Interviewer: The target is the iron-only hydrogenase system regulator: MQDHIILGIHIINRMKDAVQIQAIFSEFGCHIKTRLGLHDVDANACSPSGIVLLEIYGGIEIAEKMKAKLAAIPGVEVQMMHFAH

The starting antibody Fv, numbered sequentially along each chain, is: VH: DVQLQESGPSLVKPSQTLSLTCSVTGDSVTSDLFSWIRKFPGNRLEYMGFVFDDGLKNYNPSLKSRISITRDTSKNQYYLDLNSVTTEDTATYYCANNFLEYWGQGTLVTVSA VL: DIVLTQSPATLSVTPGNSVSLSCRASQSVLKILHWYQQKSHESPRLLIKYASERLSGIPSRFSGSGSGTDFTLSINSVETEDFGMYFCQQGDDKPYTFGGGTKLEIK

Predicted complex (target, then binder):
Amino acid sequence: MQDHIILGIHIINRMKDAVQIQAIFSEFGCHIKTRLGLHDVDANACSPSGIVLLEIYGGIEIAEKMKAKLAAIPGVEVQMMHFAH
Amino acid sequence: DVQLQESGPSLVKPSQTLSLTCSVTGDSVTSDLFSWIRKFPGNRLEYMGFVFDDGLKNYNPSLKSRISITRDTSKNQYYLDLNSVTTEDTATYYCANNFLEYWGQGTLVTVSA
Amino acid sequence: DIVLTQSPATLSVTPGNSVSLSCRASQSVLKILHWYQQKSHESPRLLIKYASERLSGIPSRFSGSGSGTDFTLSINSVETEDFGMYFCQQGDDKPYTFGGGTKLEIK
Repeated sequence: MQDHIILGIHIINRMKDAVQIQAIFSEFGCHIKTRLGLHDVDANACSPSGIVLLEIYGGIEIAEKMKAKLAAIPGVEVQMMHFAH
Repeated sequence: DVQLQESGPSLVKPSQTLSLTCSVTGDSVTSDLFSWIRKFPGNRLEYMGFVFDDGLKNYNPSLKSRISITRDTSKNQYYLDLNSVTTEDTATYYCANNFLEYWGQGTLVTVSA
Repeated sequence: DIVLTQSPATLSVTPGNSVSLSCRASQSVLKILHWYQQKSHESPRLLIKYASERLSGIPSRFSGSGSGTDFTLSINSVETEDFGMYFCQQGDDKPYTFGGGTKLEIK
């Protein structure tokens, strides 16, 4: 059973940072196994904030490098889940 | 193999800007993360901040208003500017590349009137 | 900030004996915990990355273990060249932080 690594990415303003975020996703594209976008659900249905979940292929070092780059963007928070087997 | 070398003044007066250069030679590393770290008297290490080759950067919040890390890709050099220094900024300053795998030799900077 | 507490602060050992150095994190850092050696008048040297991955060129007497909050660096049969400071460092959450260090000295 392979290790599973998930990056949870919280983006305060997706419209402002979209180009930088997409550039990072493209740079690591061969390591993104699954991508799931989630929208904030609140009284302001058109909120620009959102959550992206990425399932990462290639091990913890690759995931940590992605996390460090994404987290360098102001307004982007990143958390890692690592399920070792 | 990668080699890093810090250069700059060894003595800086309070309230001035500390400016250091890190020159990188040898094979370019694949991680592209470049960092500044300092070691205070008493062996306490502080991660000051980092920059990636594409310009993405992050600074330690304790230094956020005073620190700037920049890069000149044509010269393969990285720069540290630390504004408004005090005697508490006296430390040995290191540059490091490839997620702290490669370190420079360090340069002692003393802040004194 | 994630605080890394290293213990003991100083460890006196006779060459040939084995030692274990502890690093404890104030919250989980998963396996994103790295170990450095710094000898007198030298820069830090990365020994172990991601808790247990020894870098190429590092003697096999060095090993690392742990995950989450509790980490150990083990040195099997300490040699005279091993004396110096040892630091742990976490890269899981910003700002990245170092432990206070363990000084390994000759008994």

Designer: Every structure and outcome here is computed rather than measured.

Interviewer: Heavy-chain L56V with light-chain K31Y and I32K would impair recognition. True?

Designer: True, predicted recognition falls sharply. Light-chain Ile32 originally rests against target Ile60, Glu64 and Met80, and heavy-chain Leu56 against target Gln20, Ile24 and Lys69. Lysine may put charge into a largely oily patch, while valine shortens the reach, but the variant has no reliable pose to check.

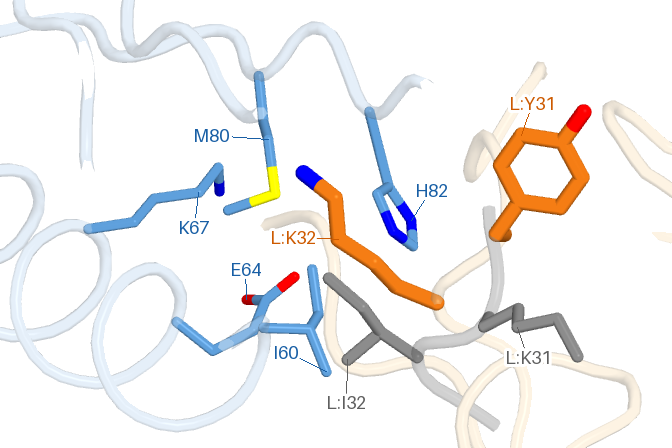
Light-chain I32K and K31Y beside target Ile60, Glu64, Met80 and His82, with old side chains gray, new ones orange and target residues blue. These views use one predicted model apiece and draw its polar contacts as dashes; the text goes by what most predictions agree on, which may be fewer bonds.

Interviewer: Is heavy-chain F52I with light-chain G91I and Y96E a gain-of-binding variant?

Designer: No, it loses much of its predicted binding and cannot be placed confidently. Heavy-chain Phe52 lies against target Ala68 and Lys69, which isoleucine may cover poorly. Light-chain Gly91 and Tyr96 skim target Glu64, where added bulk could crowd and added negative charge could repel.

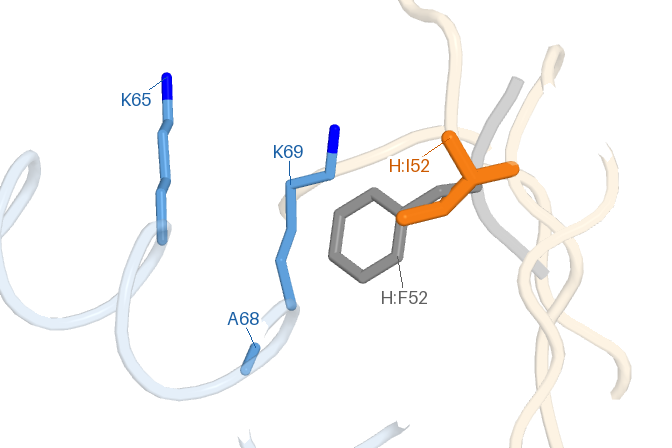
Heavy-chain F52I, overlaid on the baseline pose, beside target Lys65, Ala68 and Lys69.

Interviewer: Do heavy-chain L56G and F99H with light-chain K31Y strengthen binding?

Designer: No, predicted binding weakens greatly. Heavy-chain Phe99 covers target Glu64, Lys65 and Ala68. Histidine is more polar, and glycine removes the leucine side chain altogether, so lost hydrophobic packing is plausible, though the new arrangement is uncertain.

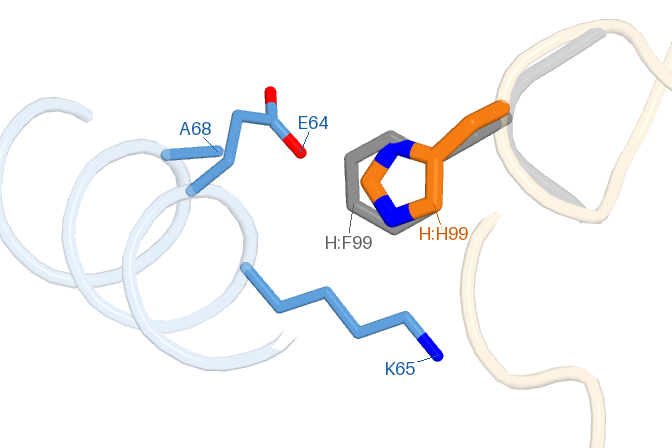
Heavy-chain F99H, overlaid on the baseline pose, beside target Glu64, Lys65 and Ala68.

Interviewer: Would heavy-chain S31F with light-chain K31R and Y50N impair recognition?

Designer: Yes, severely, in the prediction. Light-chain Tyr50 lies across target Ile60, Glu61 and Glu64, hydrogen-bonding to the last. Asparagine is probably too short to do both jobs, although no dependable pose emerges.

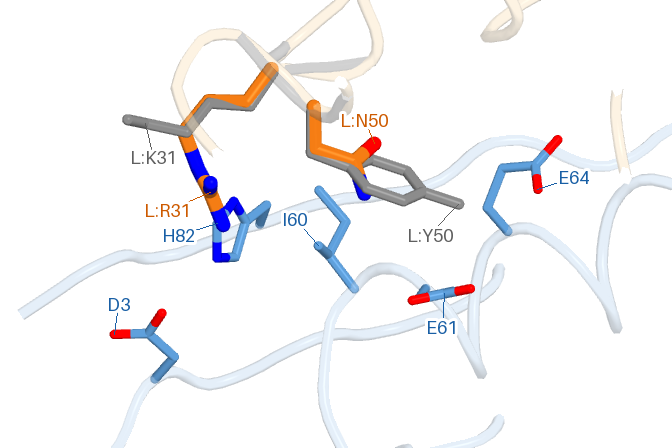
Light-chain Y50N and K31R, overlaid on the baseline pose, beside target Ile60, Glu61, Glu64 and His82.

Interviewer: Does heavy-chain K57I with light-chain D92N and K94Q count as a gain?

Designer: Yes, it gains predicted binding and becomes the baseline. Light-chain Asn92 keeps the backbone hydrogen bond to target Lys67 and replaces the salt bridge with another hydrogen bond. Light-chain Gln94 loses lysine's packing and hydrogen bond at target Ala71, while heavy-chain position 57 still only grazes target Ala72. These contacts don't explain the gain.

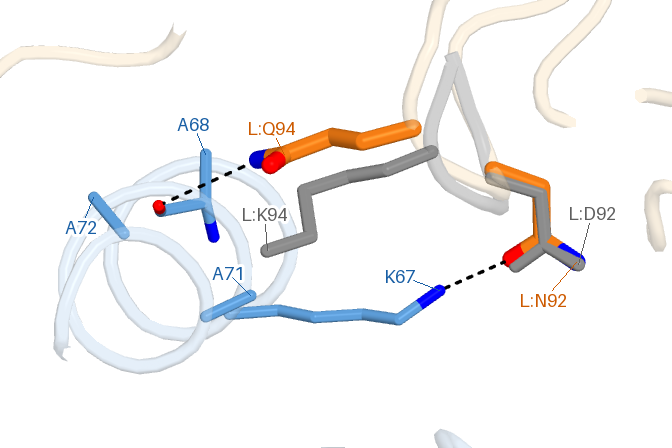
Light-chain K94Q and D92N beside target Lys67, Ala68, Ala71 and Ala72.

Interviewer: Do light-chain L30M, I32Y and Y50A bring stronger binding than this baseline?

Designer: No, modelled binding is far weaker, with no trustworthy placement. Light-chain Leu30 and Ile32 both lean on target Met80, where tyrosine may be too bulky. Alanine also removes the ring and hydroxyl that engage target Glu64.

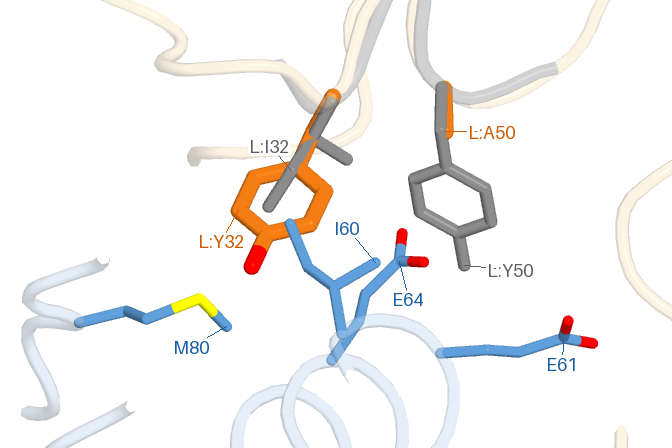
Light-chain I32Y and Y50A, overlaid on the baseline pose, beside target Ile60, Glu64 and Met80.

Interviewer: Heavy-chain L56Q with light-chain K31R and Y96Q would impair recognition. True?

Designer: True, predicted recognition drops steeply. Heavy-chain Gln56 keeps target Lys69 but loses Gln20 and Ile24, and light-chain Gln96 loses a faint contact with target Ala68. Light-chain Arg31 stays against target His82 and adds a salt bridge to Asp3, apparently too little compensation.

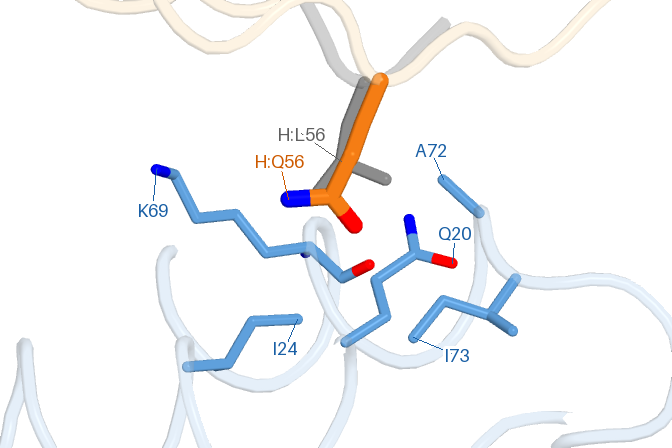
Heavy-chain L56Q beside target Gln20, Ile24 and Lys69.

Interviewer: Is heavy-chain L56K with light-chain Y50R and N92S a gain-of-binding variant?

Designer: No, the predicted loss is large and the pose unresolved. Lysine would replace leucine's packing with a positive charge beside target Lys69. Arginine might complement target Glu61 and Glu64 but sacrifices the aromatic ring, and serine may fall short of target Lys67.

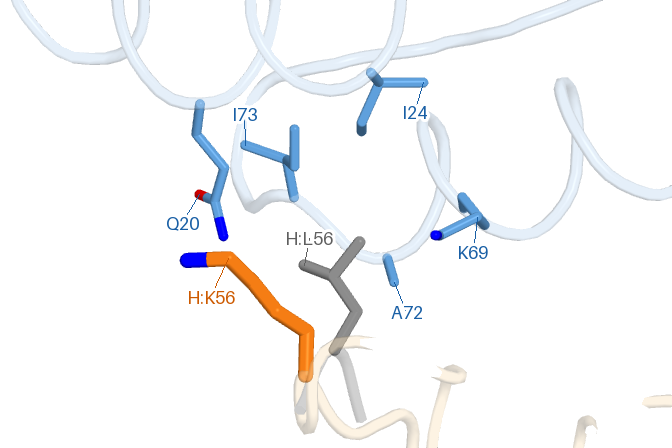
Heavy-chain L56K, overlaid on the baseline pose, beside target Gln20, Ile24 and Lys69.

Interviewer: Do heavy-chain F52Y and L56Q with light-chain Y50N strengthen binding?

Designer: No, expected binding weakens drastically. Tyrosine adds a hydroxyl to the ring lying on target Ala68 and Lys69, while polar amides replace the side chains covering target Ile24 and Ile60. Without a credible pose, lost packing remains an inference.

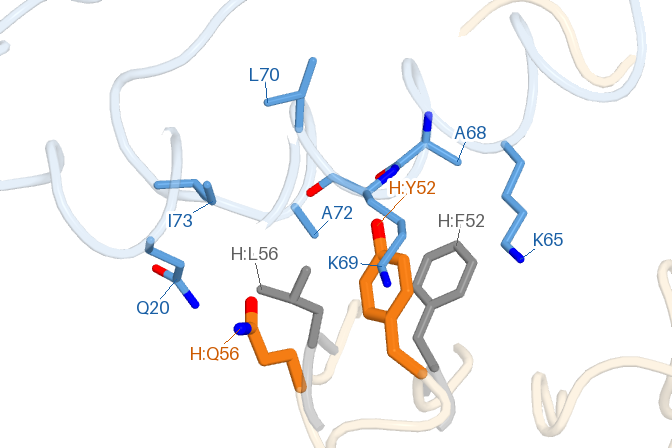
Heavy-chain F52Y and L56Q, overlaid on the baseline pose, beside target Gln20, Ala68 and Lys69.

Interviewer: Would heavy-chain L56F and F99L with light-chain N92K impair recognition?

Designer: Yes, predicted recognition declines. Heavy-chain Phe56 retains leucine's contacts and adds target Ile73, but heavy-chain Leu99 trades target Glu64 and Lys65 for Glu61. Light-chain Lys92 keeps only the backbone hydrogen bond to target Lys67. Those losses may outweigh the extra packing.

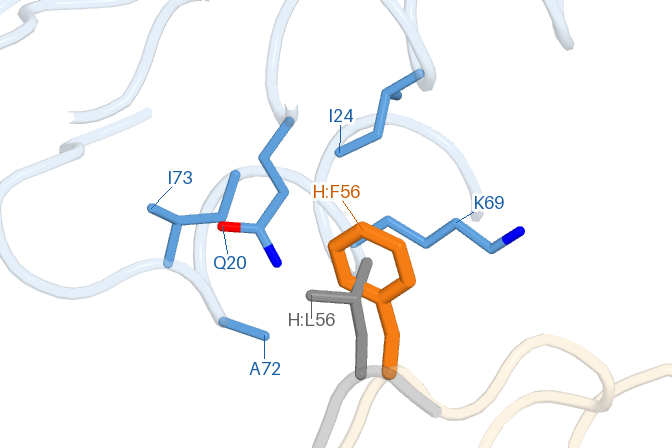
Heavy-chain L56F beside target Gln20, Ile24, Lys69 and Ile73.

Interviewer: Do heavy-chain L56N, I57W and F99H amount to a gain?

Designer: No, they bring a large predicted loss, and placement becomes unreliable. The side chains facing target Ile24 and Lys65 turn polar, probably weakening both patches. Tryptophan adds bulk where isoleucine merely brushes target Ala72.

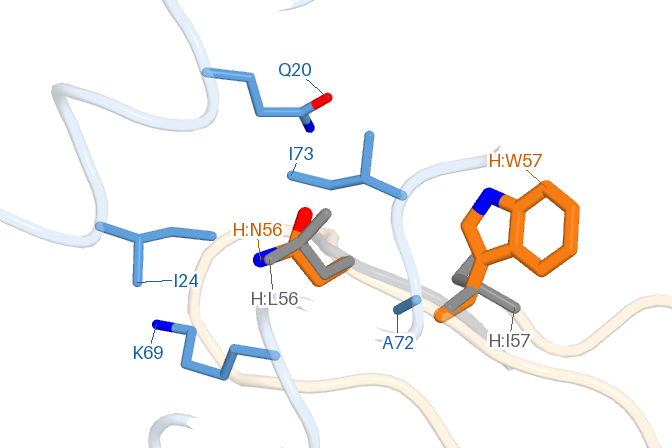
Heavy-chain L56N and I57W, overlaid on the baseline pose, beside target Ile24, Lys69 and Ala72.

Interviewer: Does heavy-chain L56I with light-chain I32L and D93A strengthen binding?

Designer: Yes, stronger binding is predicted, and this becomes the baseline. Heavy-chain Ile56 holds target Ile24 and Lys69 but releases Gln20. Light-chain Leu32 preserves contact with target Ile60, Glu64 and Met80, while light-chain Ala93 gives up a salt bridge to target Lys67. Elsewhere, heavy-chain Phe50 and Phe52 gain packing against target Ala72 and Lys65 respectively, as does light-chain Gln94 against target Ala71. Together, the substitutions may let the surfaces settle more snugly.

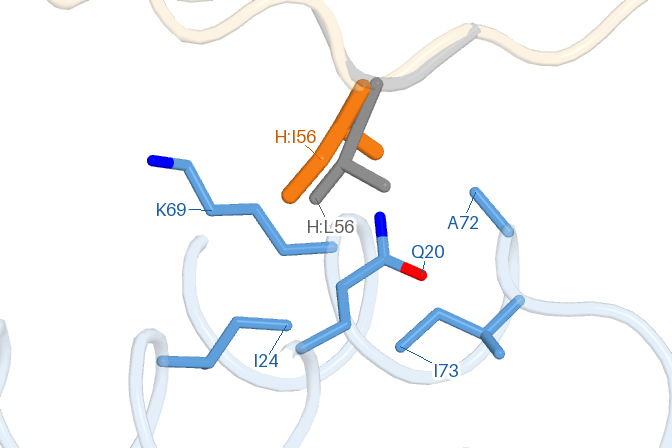
Heavy-chain L56I beside target Gln20, Ile24 and Lys69.

Interviewer: Heavy-chain I56V with light-chain L32F and Y50F would impair recognition. True?

Designer: True, modelled recognition worsens. Heavy-chain Val56 no longer reaches target Ile24. Light-chain Phe50 keeps tyrosine's packing but cannot hydrogen-bond to target Glu64. Light-chain Phe32 adds contact with target Lys67, seemingly without making up the difference.

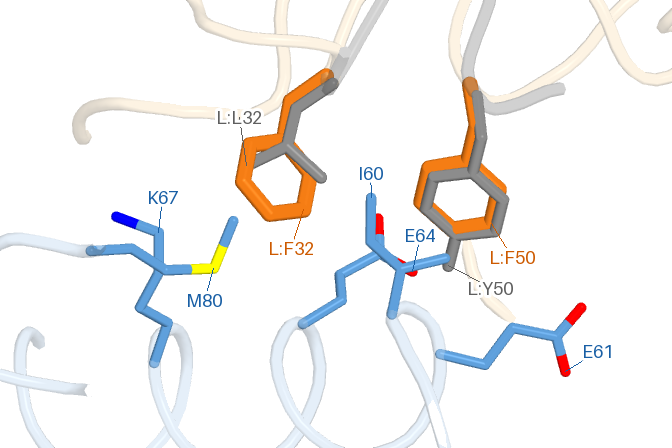
Light-chain L32F and Y50F beside target Ile60, Glu64, Lys67 and Met80.

Interviewer: Is heavy-chain F50R with light-chain Y50W and E53D a gain-of-binding variant?

Designer: No, predicted binding falls a long way. Heavy-chain Arg50 exchanges packing against target Ala72 for a salt bridge to Glu64. Heavy-chain Asp53 gains bridges to target Lys65 and Lys69 but nears the like-charged Glu27, while light-chain Asp53 escapes target Glu61. However, light-chain Trp50 lacks the hydrogen bond to target Glu64, light-chain Asn92 loses one to target Lys67, and heavy-chain Phe99 leaves target Glu64 and Lys65. The new charge pairs seem poor replacements.

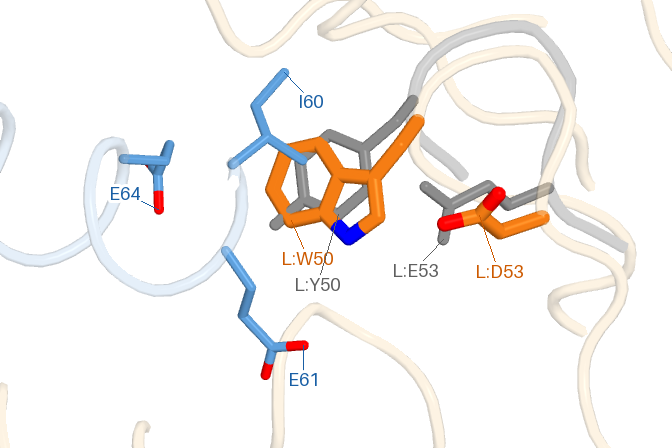
Light-chain Y50W and E53D beside target Ile60, Glu61 and Glu64.

Interviewer: Do heavy-chain S31P, I56K and N58D strengthen binding?

Designer: No, computed binding is much weaker, with no convincing pose. Proline could distort the backbone that hydrogen-bonds to target Lys65, lysine may repel target Lys69, and aspartate adds charge near target Ala72.

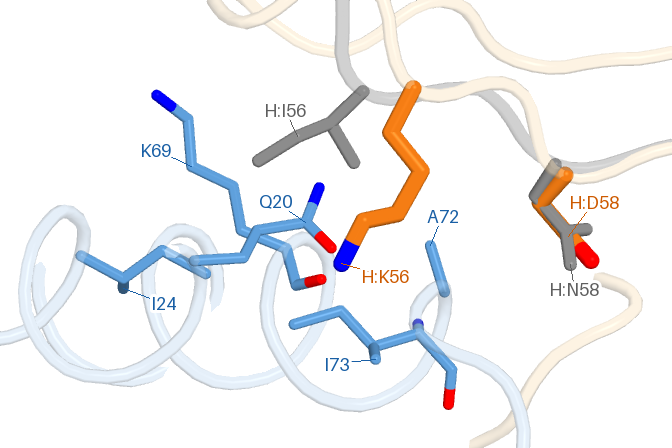
Heavy-chain I56K and N58D, overlaid on the baseline pose, beside target Ile24, Lys69 and Ala72.

Interviewer: Which design is best overall?

Designer: The one carrying heavy-chain L56I and K57I with light-chain I32L, D92N, D93A and K94Q. Its predicted binding is far better than the start's, with moderate confidence in the interface: VH: DVQLQESGPSLVKPSQTLSLTCSVTGDSVTSDLFSWIRKFPGNRLEYMGFVFDDGIINYNPSLKSRISITRDTSKNQYYLDLNSVTTEDTATYYCANNFLEYWGQGTLVTVSA VL: DIVLTQSPATLSVTPGNSVSLSCRASQSVLKLLHWYQQKSHESPRLLIKYASERLSGIPSRFSGSGSGTDFTLSINSVETEDFGMYFCQQGNAQPYTFGGGTKLEIK

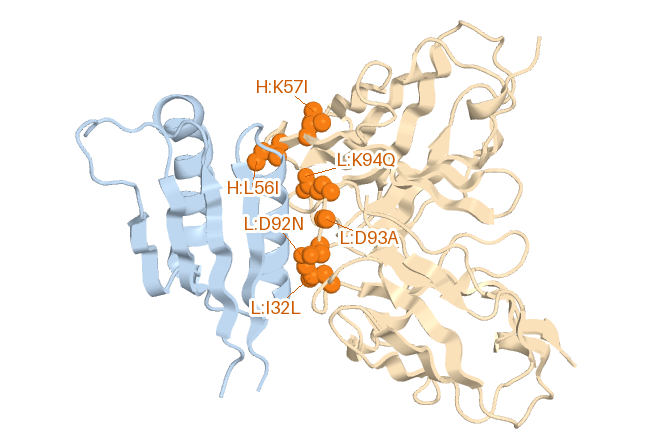
The final complex, with the target pale blue, the binder pale orange and changed side chains as orange spheres.

Interviewer: What does this target want from a binder?

Designer: The substitutions come in groups, so individual preferences are inferred. The predictions favor leucine or isoleucine at heavy-chain 56, against target Ile24 and Lys69, and at light-chain 32, against target Ile60 and Met80. They favor heavy-chain Phe50, Phe52 and Phe99 along the target helix from Glu64 to Ala72, where even charged residues offer carbon stems for packing. Light-chain Tyr50 supplies both a ring and a hydrogen bond to target Glu64, and neutral light-chain Asn92 suits target Lys67.

They disfavor combinations that shorten heavy-chain 56 or make it polar, put charge or aromatic bulk at light-chain 32, or replace those rings. Salt bridges remain, including light-chain Lys49 to target Glu61 and heavy-chain Asp54 to target Lys69, but extra ones do not rescue the variants that lose packing.